# Minibinder mutants against PurQ

The target was phosphoribosylformylglycinamidine synthase subunit PurQ from Methanothermobacter thermautotrophicus.

Target sequence: MRVGVIRFPGSNCDRDVHHVLELAGAEPEYVWWNQRNLDHLDAVVIPGGFSYGDYLRAGAIAAITPVMDAVRELVREEKPVLGICNGAQILAEVGLVPGVFTVNEHPKFNCQWTELRVKTTRTPFTGLFKKDEVIRMPVAHAEGRYYHDNISEVWENDQVVLQFHGENPNGSLDGITGVCDESGLVCAVMPHPERASEEILGSVDGFKFFRGILKFRG

Starting minibinder: GRIEEVDAMMEKVKAEGSMAAVQEFVAYLREQRIGKDDPDVQDAMEYALTYPNLQWGAWSLIVDVLRALARQ

Predicted starting complex, target first:
């Protein structure tokens, strides 16, 4: 299973994703933002951990890059795509998942462990969980607040992937912190499963997101 | 032991959120030779000392330190 790990300038979590994909038994490959052809890949992960200047959103800049045209082609080919943190913001910005991730209710960078409920399990990334399983993964963002004009539609279409369990740290509507497209193949999650995939980091609950890719057969 | 001391230093960085705490943590890692031959830890130290968001920089350093300790 050849999995592309997208790299933008200043990325930090790309190394984390590459590492965890190796642990899961995948064949990870770095893909730079200016690459146009990803036809050789079976799946793509868009990691987070980067930012651009004060007046520009990282998601808006990334949305106009050549690699995102290639990602849209992978989506048309029914190949799995996972966006984590900044990657989730990118997927929402380009309209590949419903809604948007905007500034936290408390406009501070929020870096903490959270408990999450796994909602839909029909995705490649959540297929190894039980529905409503409570898992522990960290968040690290200032723009993770989920918003959608018609939130009931997201629920009715079974497009909620992750929901905060208990306390809502950022004001996301309905505690939503992960969503998927109608197919379930494109997932956007704000928590960092790549930093919750090893015992020494404090949780292994994120590992199933990456193992799930390997078990997917479309 | 050594892991418990690293955890205590990491909790201090998280609680204070200050460059002084990050500098103290980096000095401790250098003194103890934690990650001295690990290029990811070395890069993460520089990143933590220079990146404007101290919480993110410190967290990334903690992650790479913990991975380095697990390899020992």
């Amino acid at each position: 299973m050849r999995v592309g790990v997208i790299r933008f300038p200043g990325s930090n979590c790309d190394r984390d994703v590459h590492h965890v994909l190796e642990l899961a038994g995948a064949e990870p490959e770095y893909v730079w933002w200016n690459q146009r052809n990803l036809d050789h890949l079976d799946a793509v992960v868009i990691p987070g951990g980067f930012s651009y200047g004060d007046y520009l959103r990282a998601g808006a800049i990334a949305a106009i890059t050549p690699v995102m045209d290639a990602v849209r082609e992978l989506v048309r080919e029914e190949k799995p795509v996972l966006g984590i943190c900044n990657g989730a913001q990118i997927l929402a910005e380009v309209g590949l998942v419903p809604g948007v991730f905007t500034v936290n209710e408390h406009p501070k960078f929020n870096c903490q462990w959270t408990e999450l409920r796994v909602k839909t399990t029909r995705t490649p990334f959540t297929g190894l969980f039980k529905k409503d399983e409570v898992i522990r993964m960290p968040v690290a963002h200032a723009e993770g607040r989920y918003y959608h004009d018609n939130i009931s539609e997201v629920w009715e279409n079974d497009q909620v992937v992750l929901q905060f369990h208990g306390e809502n740290p950022n004001g996301s509507l309905d505690g939503i912190t992960g969503v998927c497209d109608e197919s379930g193949l494109v997932c956007a999650v704000m928590p960092h499963p790549e930093r919750a995939s090893e015992e020494i980091l404090g949780s292994v609950d994120g590992f199933k997101f990456f193992r799930g890719i390997l078990k997917f057969r479309g | 032991g050594r892991i418990e001391e690293v955890d205590a230093m990491m909790e201090k960085v998280k609680a204070e959120g200050s460059m002084a705490a990050v500098q103290e943590f980096v000095a401790y890692l250098r003194e103890q030779r934690i990650g001295k031959d690990d290029p990811d830890v070395q890069d993460a130290m520089e990143y933590a000392l220079t990146y404007p968001n101290l919480q993110w920089g410190a967290w990334s350093l903690i992650v790479d330190v913990l991975r380095a300790l697990a390899r020992q």

All structures and outcomes here were computed, and none was measured.

## A15E and P39E

Neither A15 in binder helix 1 nor P39 in helix 3 had a steady target contact. Changing both to glutamate left predicted binding about level with the start, and the mutations were dropped. E39 only grazed target R15. Elsewhere, binder Y51 gained hydrogen bonds to the target backbone while binder D64 lost its salt bridge to target R15, so gains and losses may have cancelled.

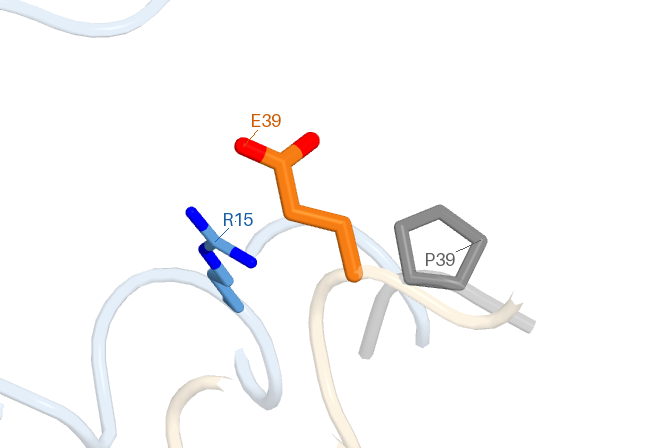
P39E near target R15, with the old side chain gray, the new one orange and the target blue. The close-ups each come from a single predicted structure, whose polar contacts are dashed; some don't hold up in repeat predictions, and the text doesn't count them.

## Y51Q, W56D and L66I

Binder loop residue Y51 skimmed target S51. On helix 4, W56 packed against target C13, G49, F109, A140, H192 and R195, and L66 against target I200 and L201. This mutant was predicted to bind far worse than the start. It could not be placed reliably. Putting a small charge in the tryptophan's site was a likely cause, though W56D was not tested alone.

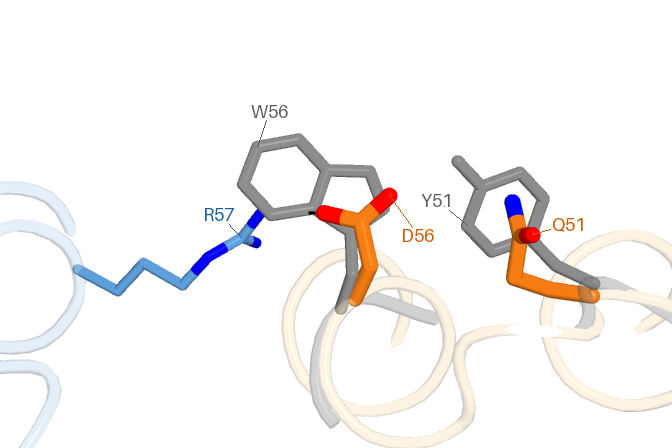
W56D and Y51Q with target R57, the old binder overlaid on the new pose.

## Q42R and V63I

Q42 in binder helix 3 had no lasting target contact, whereas V63 in helix 4 rested on target R195 and L201. Predicted binding was probably worse, so the start was retained. With no dependable pose, the contacts offered no explanation.

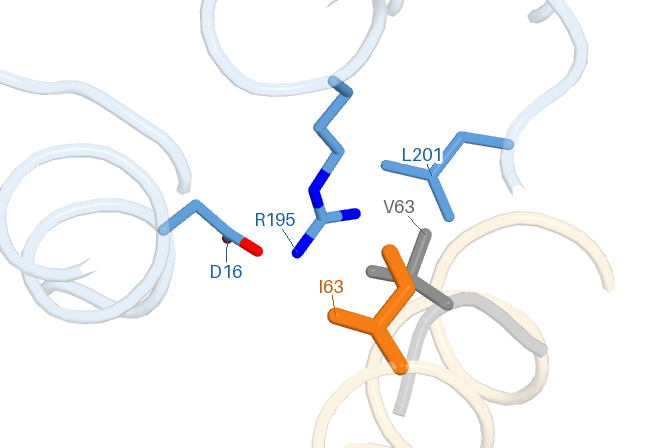
V63I with target D16, R195 and L201.

## R67Y

R67, on binder helix 4, formed salt bridges with target D16 and E198 and lay against target H19. Tyrosine here was predicted to destabilize the complex greatly relative to the start. No clear binding mode emerged, presumably because a neutral ring could not replace a positive charge between two acids.

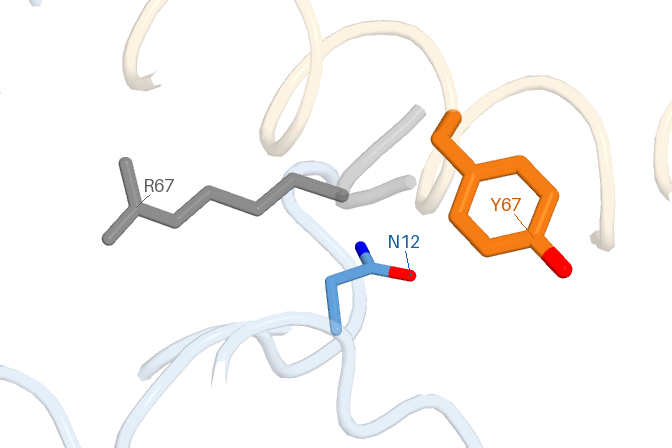
R67Y with target N12, the old binder overlaid on the new pose.

## Q55I

Q55, early in binder helix 4, packed against target C111. The isoleucine mutant was predicted to bind far better and became the best design so far. I55 touched both C111 and F109 of the target, and binder K14 gained a hydrogen bond to the target C111 backbone. A branched hydrocarbon probably suited this nonpolar patch better than an amide.

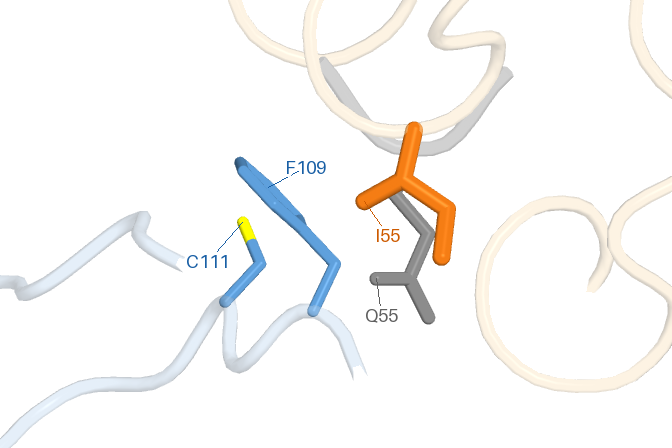
Q55I with target F109 and C111.

## D40W, I55T and W59Q

Binder D40, in helix 3, formed a salt bridge with target R15. In helix 4, I55 covered target F109 and C111, and W59 lay across target C111, P138, A140, H192 and R195. Together the mutations were predicted to destabilize the complex severely, and they were discarded. The pose became uncertain. Lost nonpolar packing, the lost charge or both could have been responsible.

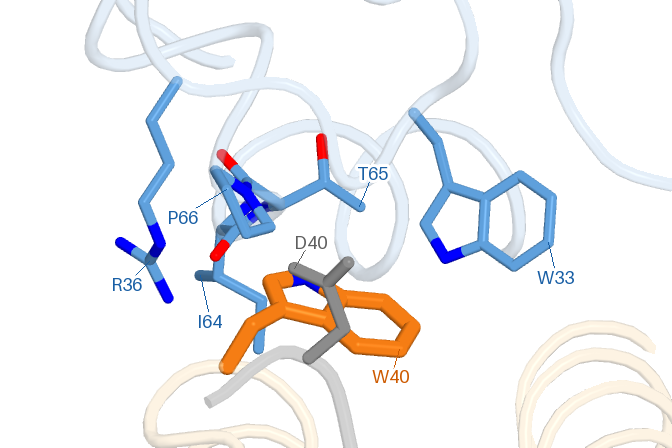
D40W with target W33, R36, I64, T65 and P66, the old binder overlaid on the new pose.

## W56E and S60T

On binder helix 4, W56 contacted target C13, G49, F109, A140 and H192, while S60 hydrogen-bonded to target N12 and R195. The mutant was predicted to bind worse than the Q55I design. E56 reached only target F109, and T60 bonded only to target R195. Losing the broad indole surface seemed the likelier cause.

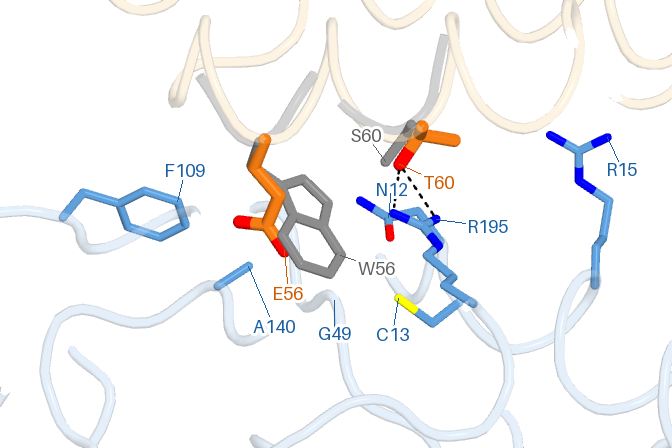
W56E and S60T with target residues including N12, C13, F109, A140 and R195.

## M9L, Y51E and S60T

M9 in binder helix 1 had no steady target partner. Binder Y51 brushed the target loop around G49 to G53, and binder S60 bonded to target N12 and R195. Predicted to stabilize the complex, these mutations were carried forward. E51 packed against target Y52 and hydrogen-bonded to its backbone, T60 kept the bond to target R195, and binder Y47 gained one to target N12. L9 made no contact. The new polar contacts may have helped, but no single mutation could be credited.

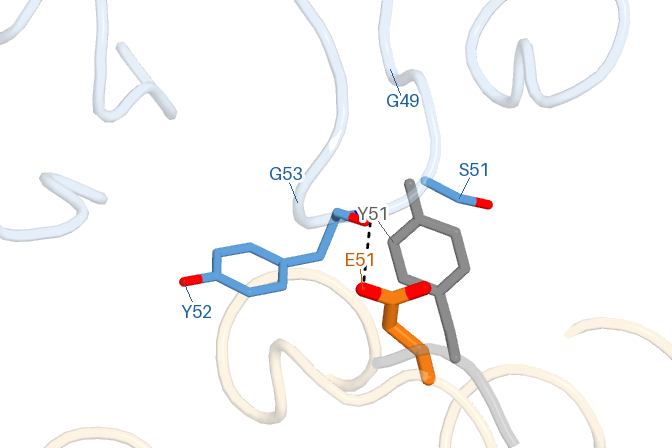
Y51E with target G49, S51, Y52 and G53.

## A44S and T60N

A44 in binder helix 3 lacked a regular target contact, and binder T60 hydrogen-bonded to target R195. This pair was predicted to bind better, giving a new best design so far. N60 made the same bond and S44 added none, so the contacts did not explain the gain.

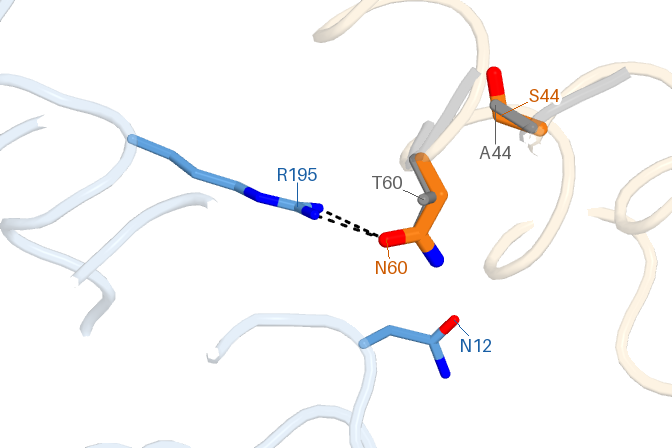
T60N and A44S with target N12 and R195.

## Y47S, E51A, P52V and N53V

Y47 in binder helix 3 packed against target N12 and hydrogen-bonded to it. In the following binder loop, E51 now only grazed target S51 and Y52, P52 had no steady partner, and N53 lay on target Y52 and F109. Far worse binding was predicted, and the set was rejected. V53 kept that packing, but S47, A51 and V52 held no contacts. Binder K14, I55 and W59 also lost contacts, suggesting that the changes disturbed how the binder sat.

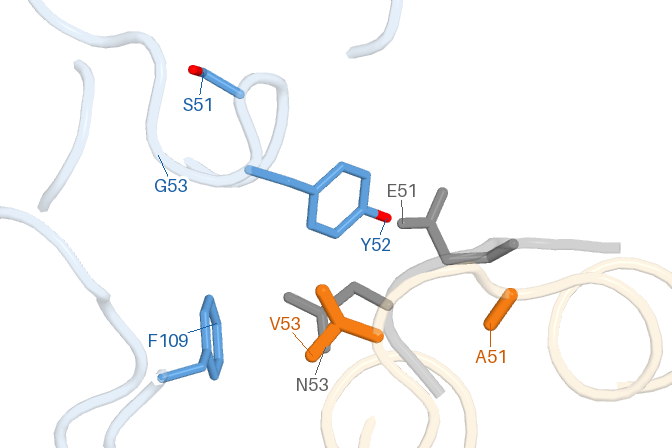
N53V and E51A with target S51, Y52, G53 and F109.

## D7R, D40N, Y47F and I62Q

Binder D7 (helix 1) and I62 (helix 4) had no persistent target contacts. Binder D40 paired with target R15, and binder Y47 bonded to target N12. The mutant was predicted to bind slightly better and became the best design so far. R7 hydrogen-bonded to the backbone of target I200, N40 replaced the salt bridge with a hydrogen bond, and F47 kept its packing on target N12 without the hydroxyl. Q62 found no partner. The bond from R7 may have offset what was given up.

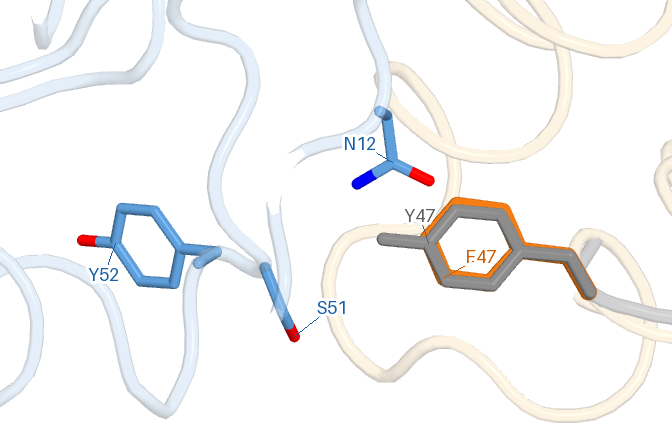
Y47F with target N12, S51 and Y52.

## M19R, I34L and N60S

M19 in binder helix 2 and I34 in a binder loop made no steady target contacts, while binder N60 bonded to target R195. Predicted binding hardly moved, and the mutations were not kept. R19 and L34 stayed out of contact. S60 still bonded to target R195, which suggested that serine could fill the same role.

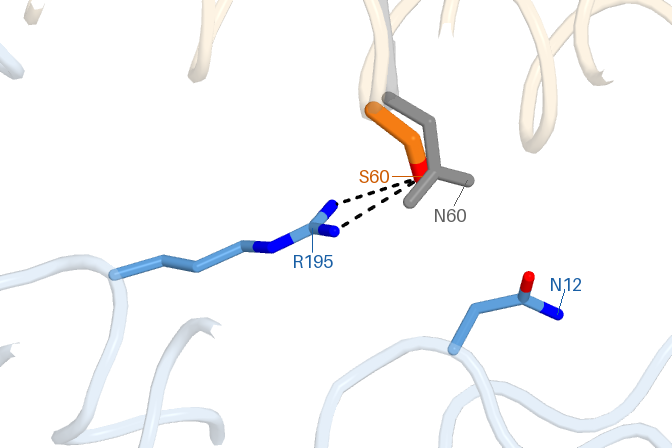
N60S with target N12 and R195.

## K14L and N53L

K14 in binder helix 1 hydrogen-bonded to the backbone of target C111, and binder N53 leaned on target F109. The two leucines were predicted to destabilize the complex and were dropped. L14 packed against target C111 and L53 against target Y55 and F109, but binder I55 lost its contact with F109. The added packing apparently did not make up for this and the missing hydrogen bond.

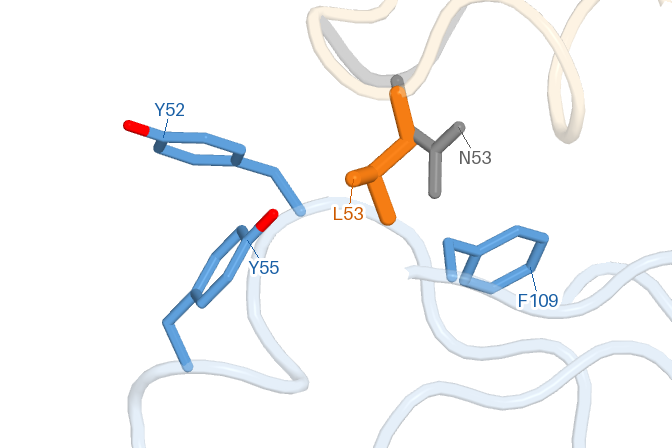
N53L with target Y52, Y55 and F109.

## I3V

I3, in binder helix 1, touched target I200. Valine was predicted to bind about as well, leaving the best design so far unchanged. V3 still reached target I200, so the extra methyl group seemed dispensable.

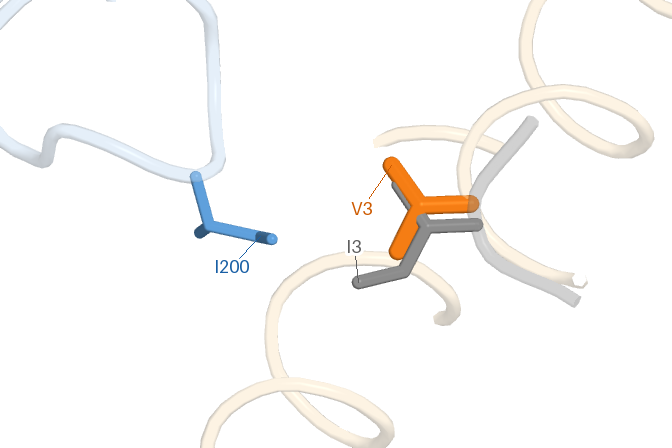
I3V with target I200.

## L66F

L66, in binder helix 4, sat against target I200 and L201. Phenylalanine made no clear difference to predicted stability and was not adopted. F66 covered the same pair, while binder R7 and N40 lost their hydrogen bonds and binder R67 gained one to the target E194 backbone. The patch appeared to accept a larger nonpolar group without net benefit.

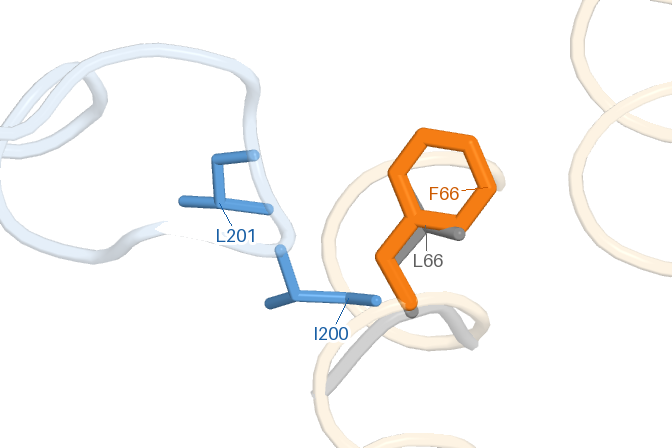
L66F with target I200 and L201.

## N53F, N60W and R67T

Binder N53 touched target F109, binder N60 bonded to target R195, and binder R67 bridged target D16 and E198. This mutant was predicted to bind far worse than the best design so far. No trustworthy pose was obtained. Removing the arginine echoed R67Y, and tryptophan may have crowded position 60, but the effects could not be separated.

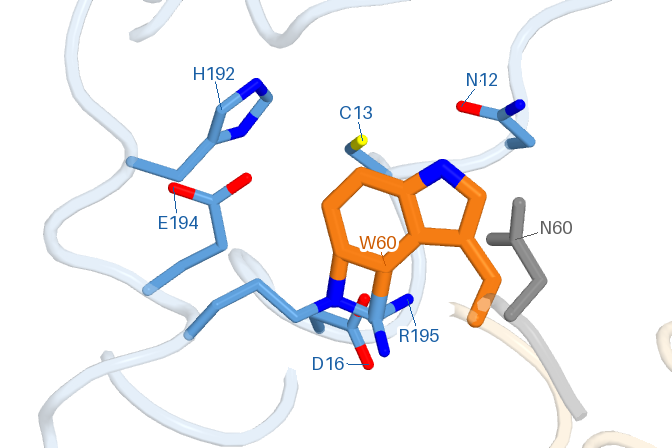
N60W with target N12, C13, D16, H192, E194 and R195.

## The final design and what PurQ wanted

The best design overall carried D7R, M9L, D40N, A44S, Y47F, Y51E, Q55I, S60N and I62Q. It was predicted to bind far better than the start, with a confidently modelled interface.

Final sequence: GRIEEVRALMEKVKAEGSMAAVQEFVAYLREQRIGKDDPNVQDSMEFALTEPNLIWGAWNLQVDVLRALARQ

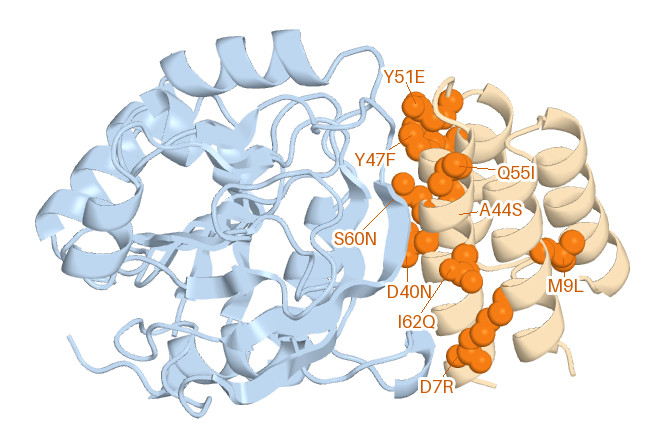
The final complex, with the target pale blue, the binder pale orange and side chains differing from the start as orange spheres.

The predictions favored an interface carried by binder helix 4. Its nonpolar side placed isoleucine 55 on target F109 and C111, the only gain traced to a single mutation, and tryptophans 56 and 59 around target A140. Valine 63 lay on target R195 and L201, and leucine or phenylalanine at 66 covered target I200 and L201. Its polar contacts called for a small hydrogen-bonding residue at 60 facing target R195, and arginine at 67 between target D16 and E198. Binder D64 paired with target R15.

Support came from binder R7 and K14, which bonded to the target backbone, a polar residue at 40 beside target R15, and an aromatic ring at 47 on target N12. The predictions argued most directly against replacing binder R67. On the weaker evidence of combined mutations, they also disfavored acids at binder position 56, polar residues at 55 and 59, a bulky ring at 60, paired leucines at 14 and 53, and shrinking residue 47 while rebuilding the neighboring loop.